Side-chain changes in a minibinder against ribosomal RNA methyltransferase H

A helix-borne glutamate stands out at this binding site, placing a negative charge between a hydrophobic patch and an arginine. It belongs to the target, ribosomal RNA large subunit methyltransferase H from Zetaproteobacteria, which is paired here with a 94-residue minibinder. All structures and effects on binding come from computational prediction, not from laboratory measurement.

Target sequence: MKLRLLVVGRGSRELAEFESRFDQRLRPFADFQVVELPEGRAKQPVQRKQEEAKQILTHAGKGFILFDERGALLESVKWAAHLERQAGNAQLDFVIGGADGVADEVRREAAACWSLSKLTLPHQLVRAIVLEQIYRAFTIIQGHPYHRV

Starting binder sequence: GETEEEREERENREEARRFLRRLEKLKKFLEEQIKKAEEAEAKGEGGEKNASAKLKFFVFVLDRAKKDAEALKKLGVMLPPMPLSLFEHHFMNN

Computed backbone of the complex, before any changes:
């Protein structure tokens, strides 16, 4: 299975280092890639989100999962069940929008919308937490000790 | 002497101890920031909406990581990738 995390905006050096270590640890379960999409350039948030939506929908594969504060809060077991159901797919994409969130069009096209919290969280930290949740979900599937703690 | 497996377990426990010390320092810092945010919110002076609630969410994330690391330390198992440095950079270097 190939996993992609499509994100709007550039990550810090520290985030890139974390993502590299995450990739190494995820290799028993999946091939992982981060795809950074350009932030919208418009000054007004609505137009900026529309520019970003075009980029997201051009690059995201069918069946992509959107992380959005309006999405459903899911437990790690339910994350694992979803990933297990997707195991036959060649590719599974996760999408995180920009700092202003995403245009409604992106929400409508997503196969699912998930959330870490109903609060608006710092964009760089959301990326890291999503990756940790994905890793935890795979450890549940494999019965690895990490998920039992 | 020590087998390679025993050496790896010892090294994993040492890393987990260092990780837990860093985590506790960050958690105490966030708890202090929560107190300040709650005081500002009570006075109507808070700038960022839901500032204390957001900080409490991150303390929750750290508490979960702490429990995980303590359990893995006892087993001598390598810690998974943890975003502790990112949290330190975001909260303590700004």
């Amino acid at each position: 299975m190939k996993l992609r995390l499509l994100v709007v905006g550039r990550g810090s050096r520290e985030l890139a280092e974390f993502e590299s270590r995450f990739d190494q640890r995820l290799r028993p379960f999946a091939d992982f890639q981060v795809v950074e999409l350009p932030e919208g350039r418009a000054k007004q948030p609505v137009q900026r989100k529309q520019e970003e939506a075009k980029q997201i929908l051009t690059h995201a594969g069918k069946g992509f999962i959107l992380f959005d504060e309006r999405g459903a809060l899911l437990e790690s077991v339910k994350w694992a069940a979803h990933l297990e159901r997707q195991a036959g797919n060649a590719q599974l994409d996760f999408v995180i929008g920009g700092a202003d969130g995403v245009a409604d069009e992106v929400r409508r096209e997503a196969a699912a919308c998930w959330s870490l919290s109903k609060l608006t969280l710092p964009h760089q930290l959301v990326r890291a937490i999503v990756l940790e949740q994905i890793y935890r979900a795979f450890t549940i599937i494999q019965g690895h000790p990490y998920h039992r703690v | 002497g020590e087998t390679e497996e025993e050496r790896e377990e010892r090294e994993n426990r040492e890393e987990a101890r260092r990780f837990l010390r860093r985590l506790e320092k960050l958690k105490k810092f966030l708890e202090e920031q929560i107190k300040k945010a709650e005081e500002a919110e009570a006075k109507g002076e808070g700038g960022e909406k839901n500032a204390s609630a957001k900080l409490k969410f991150f303390v929750f994330v750290l508490d979960r990581a702490k429990k995980d690391a303590e359990a893995l330390k006892k087993l001598g198992v390598m810690l998974p990738p943890m975003p502790l440095s990112l949290f330190e950079h975001h909260f303590m270097n700004n």

The first trial changes the binder by Asp68Val. In the binder's second helix, Asp68 forms a salt bridge with target Arg136, touches Tyr146 and Val149, and lies near the like-charged Glu132. The predicted consequence for binding is severe impairment. The variant cannot be placed reliably on the target, which suggests that the salt bridge outweighs any repulsion from Glu132.

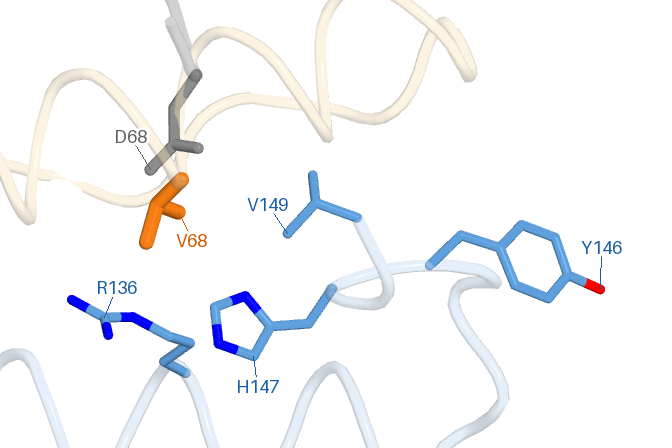
Asp68Val is shown near target Arg136, Tyr146 and Val149, with the old side chain gray, the new one orange and target residues blue. The close-ups each come from a single predicted structure, whose polar contacts are dashed; the description keeps to bonds found in a majority of the models.

Leu86Ile alters a residue in the binder's third helix that rests against target Glu14, Leu15 and Phe18. If this change is made, binding is expected to be comparable to that of the starting design. Isoleucine keeps those contacts and adds target Ala128, apparently filling the space about as well as its isomer. The change is not kept.

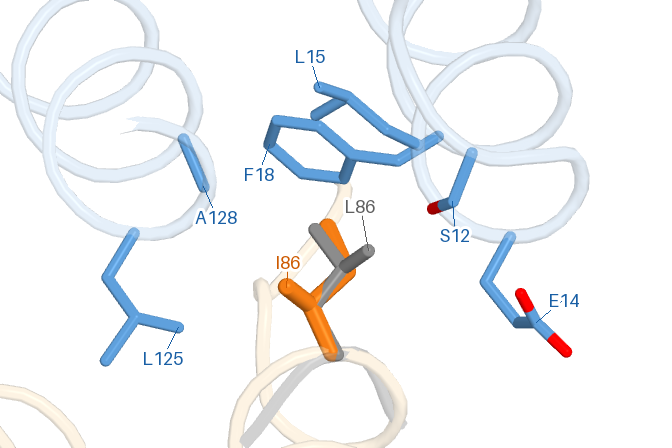
Leu86Ile is shown with target Glu14, Leu15, Phe18 and Ala128.

Phe87Trp enlarges the next binder residue, whose ring lies on target Leu125 and Ile129. All told, this variant is predicted to bind more weakly. No dependable bound arrangement emerges, possibly because the larger indole fits poorly against these aliphatic side chains.

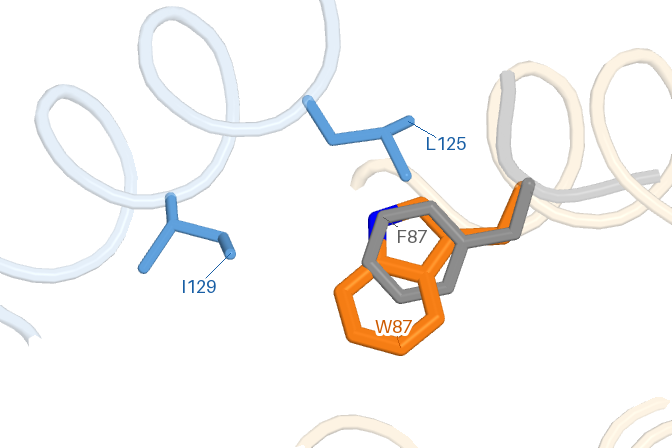
Phe87Trp is shown beside target Leu125 and Ile129.

Leu86Trp puts an aromatic side chain where the binder's leucine meets target Glu14, Leu15 and Phe18. Against the starting design, the computed result is far worse. The binder's placement becomes uncertain, and a likely reason is that the space between the target helices is too small for tryptophan.

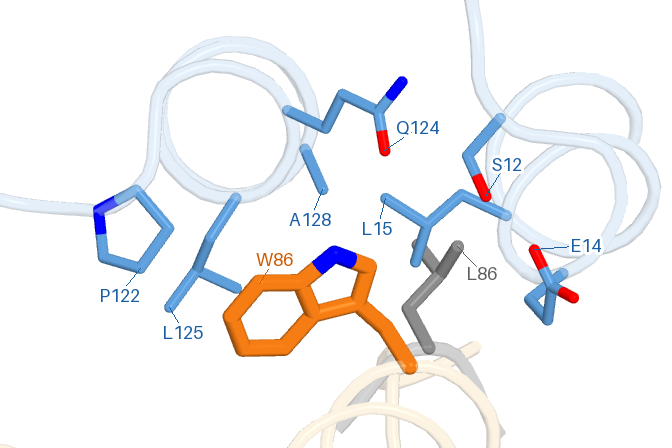
Leu86Trp is shown among target Glu14, Leu15, Leu125 and Ala128.

The binder is next changed by Ala65Trp, at a second-helix position with no consistent target contact. What follows is a large enhancement of predicted binding, and this variant becomes the best design so far. The tryptophan only grazes target Glu132, while binder Leu86 gains target Leu125 and binder Pro81 loses target Arg21. These small shifts do not explain the size of the gain, although the indole may fill space at the interface or steady the binder's fold.

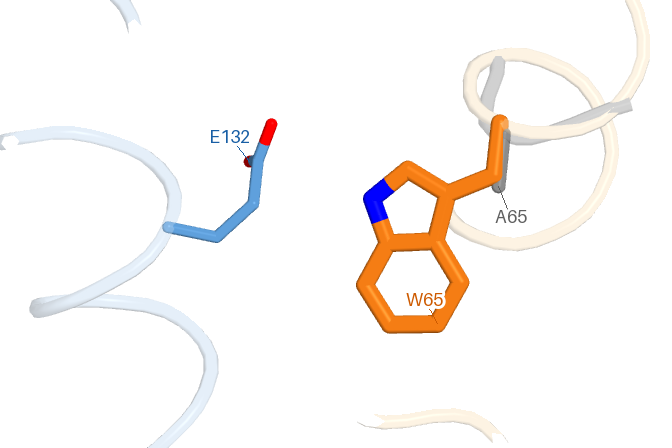
Ala65Trp is shown next to target Glu132.

With Trp65 carried forward, Pro80Met replaces a binder loop residue that sits against target Tyr135 and Tyr146. With this change, binding is expected to be poorer. Methionine keeps Tyr135 and reaches target Phe18, Phe22 and Arg25, but leaves Tyr146. Binder Val61 and Met82 gain contacts, whereas binder Pro81 loses target Phe22, Arg25 and Tyr135. The flexible methionine seems to displace its neighbour in a loop that proline holds in shape.

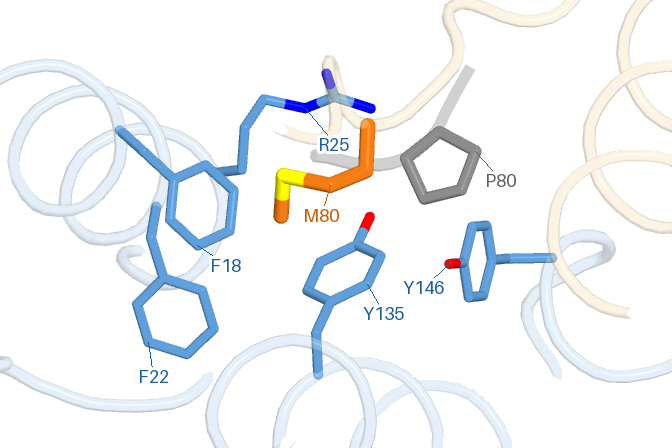
Pro80Met is shown with target Phe18, Phe22, Arg25, Tyr135 and Tyr146.

Lys54Ser shortens a residue in the binder's second helix that touches target Leu119 and hydrogen-bonds to the backbone of Thr120. Overall, the variant is predicted to bind about as well as the best design so far, and it is not kept. Serine only brushes target Leu119, Thr120 and Leu121, so the lost hydrogen bond probably contributes little.

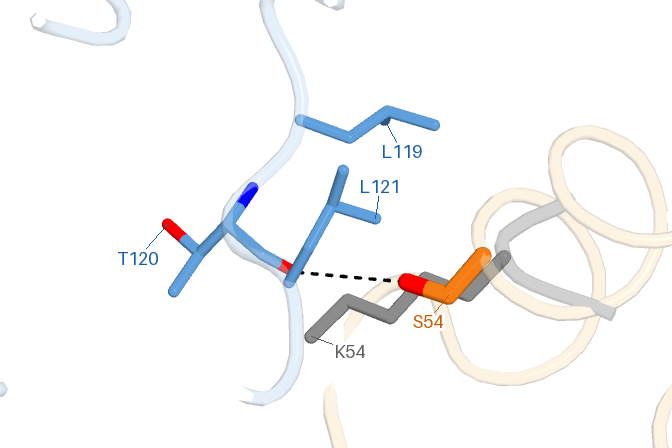
Lys54Ser is shown beside target Leu119, Thr120 and Leu121.

Phe57Thr, one turn along the same helix, replaces a ring that contacts target Ser117 and Leu121. Relative to the best design so far, modelled binding is worse. Threonine retains only Leu121. Binder Ala53 loses target Leu119, binder Phe58 loses target Ile129, and binder Leu86 trades target Leu125 for Phe18. The ring therefore appears to help seat the helix against this target loop.

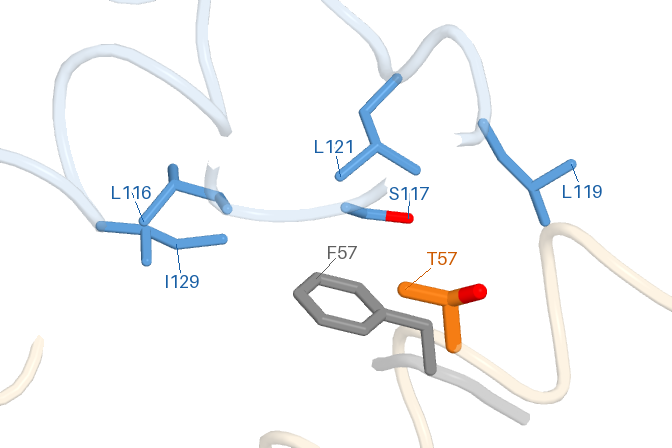
Phe57Thr is shown with target Leu116, Ser117, Leu119 and Leu121.

The binder is then changed by Phe57Ala, which leaves a methyl group in place of the same ring on target Ser117 and Leu121. The predicted effect is a large impairment, with no reliable placement of the binder. The order of phenylalanine, then threonine, then alanine suggests that this position depends on side-chain bulk.

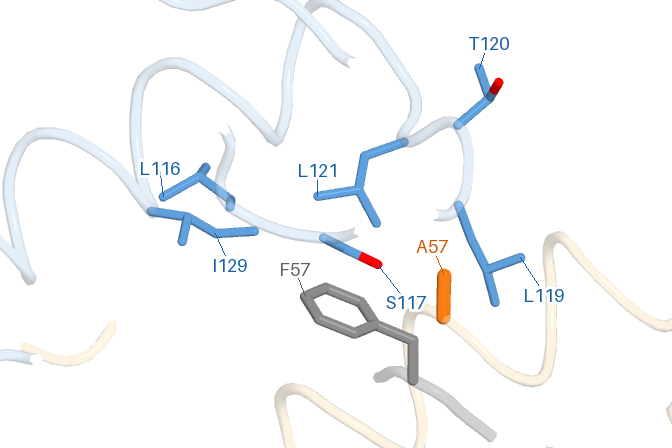
Phe57Ala is shown with target Leu116, Ser117, Leu121 and Ile129.

Phe58Glu changes the adjacent binder residue, which nestles among target Leu121, Pro122, Leu125 and Ile129. If it is made, binding is expected to be far poorer. The prediction settles on no clear complex, plausibly because burying a carboxylate in this hydrophobic patch strips it of water without offering a partner charge.

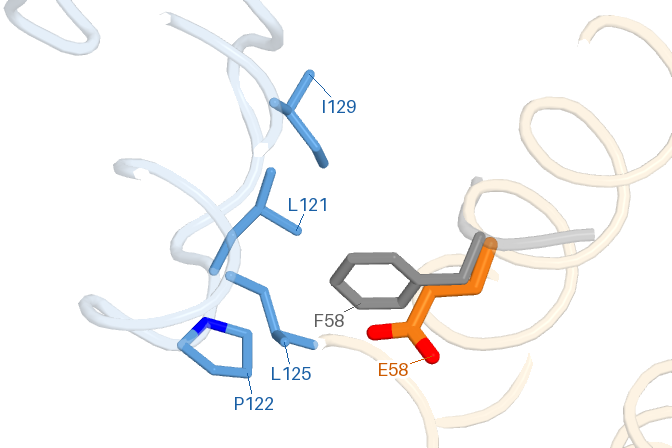
Phe58Glu is laid onto the earlier design's pose, beside target Leu121, Pro122, Leu125 and Ile129.

Leu86Pro returns to the binder's third helix, where leucine now touches target Glu14, Leu15 and Leu125. All told, this variant is predicted to bind much more weakly. Its position on the target is unresolved. Proline lacks the backbone amide hydrogen used in helical bonding and may distort the segment that also carries binder Phe87.

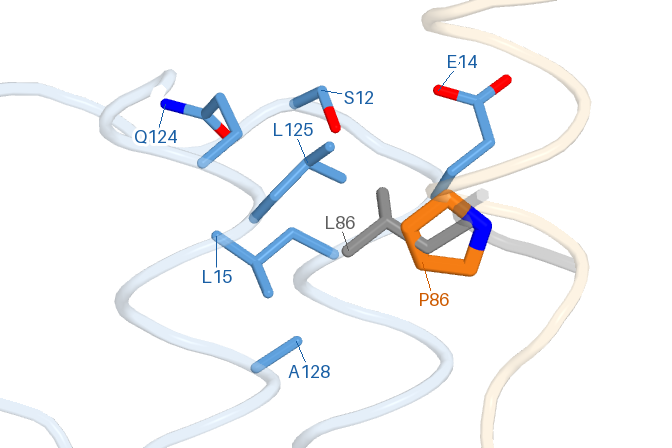
Leu86Pro is laid onto the earlier design's pose, near target Glu14, Leu15, Leu125 and Ala128.

Met82Trp replaces a binder loop residue that leans on target Tyr146. Compared with the best design so far, the computed outcome is worse. Tryptophan contacts and hydrogen-bonds to target Glu132 and Tyr146, and binder Asp68 is no longer close to the like-charged Glu132. These seemingly favorable contacts do not account for the result, though the bulky ring may strain the loop.

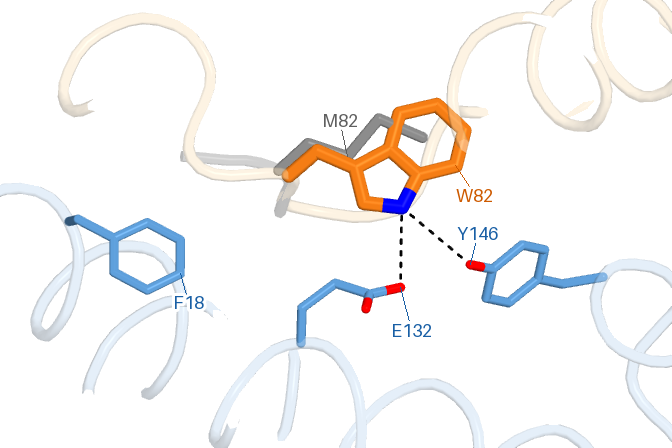
Met82Trp is shown with target Phe18, Glu132 and Tyr146.

The binder is changed by Leu86Val, which shortens the side chain facing target Glu14, Leu15 and Leu125. What follows is enhanced predicted binding, and the change is carried forward with Trp65. Valine sits against target Leu15, Phe18 and Ala128, and binder Trp65 now rests fully on target Glu132. Isoleucine, also branched at the beta carbon, reaches Ala128 without benefit in the starting design, so valine's smaller size may be what permits a closer fit.

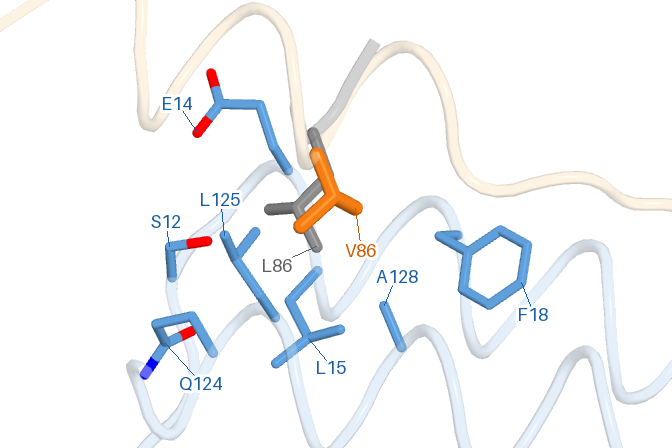
Leu86Val is shown among target Glu14, Leu15, Phe18, Leu125 and Ala128.

Pro83Leu alters the binder loop where proline meets target Phe18, Ala128 and Glu132. With this change, binding is expected to be far poorer. Leucine keeps Phe18 and Glu132 but loses Ala128. Target Arg25 loses its contact with binder Met78 and its hydrogen bond to the backbone of binder Leu79, and binder Arg64 no longer rests on target Arg136. New contacts from binder Val61, Trp65 and Pro80 evidently do not compensate. The spread of effects suggests that the proline sets the path of the loop.

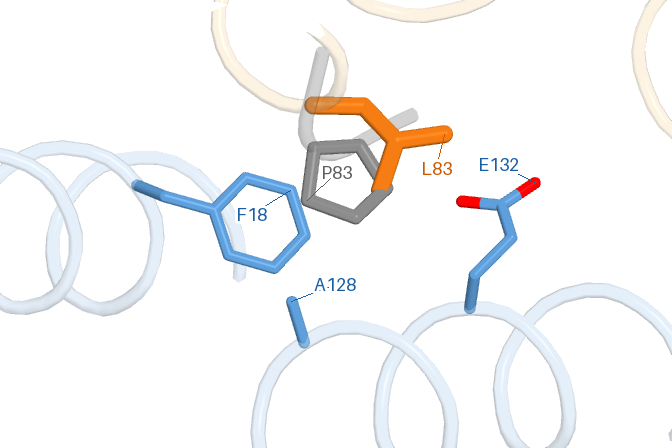
Pro83Leu is shown with target Phe18, Ala128 and Glu132.

Lys54Thr replaces the binder lysine that now touches target Leu119 and Leu121 and hydrogen-bonds to the Thr120 backbone. On balance, the variant is predicted to bind much like the best design so far, and it is not kept. Threonine only skims the target loop from Leu119 to Pro122, and binder Phe57 loses target Leu116. As with serine, the lysine's contacts appear dispensable.

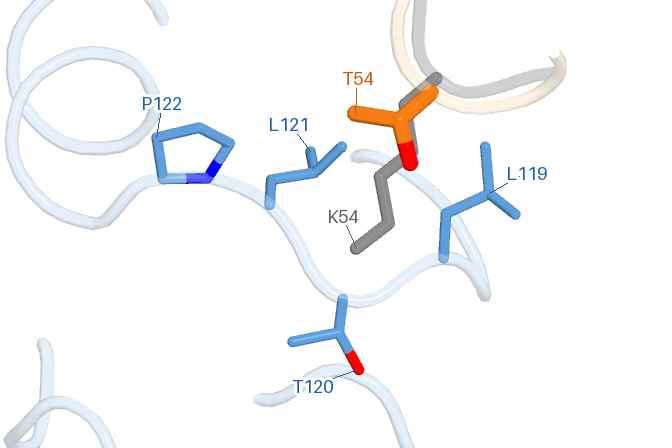
Lys54Thr is shown beside target Leu119, Thr120, Leu121 and Pro122.

The best design overall is Ala65Trp+Leu86Val. Its predicted binding is far better than that of the starting design, and its interface is modelled with confidence.

Final binder sequence: GETEEEREERENREEARRFLRRLEKLKKFLEEQIKKAEEAEAKGEGGEKNASAKLKFFVFVLDRWKKDAEALKKLGVMLPPMPLSVFEHHFMNN

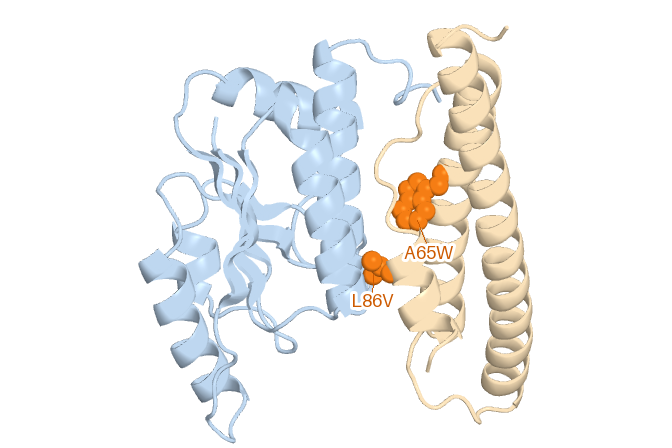
The final complex is shown with the target pale blue, the binder pale orange, and binder Trp65 and Val86 as orange spheres.

For this target, the predictions favor phenylalanines at binder positions 57, 58 and 87, covering the hydrophobic surface around target Leu121, Leu125 and Ile129. They also favor an aspartate at binder position 68 to pair with target Arg136, a tryptophan at 65 beside target Glu132, and a compact valine at 86 against target Leu15, Phe18 and Ala128. Prolines are preferred at binder positions 80 and 83, probably to hold the loop along the target's aromatic residues and Arg25, while position 54 tolerates small polar residues. In the binder, the predictions disfavor removing the charge at 68, introducing a negative one at 58, shrinking 57, placing proline at 86, and placing tryptophan at 82, 86 or 87.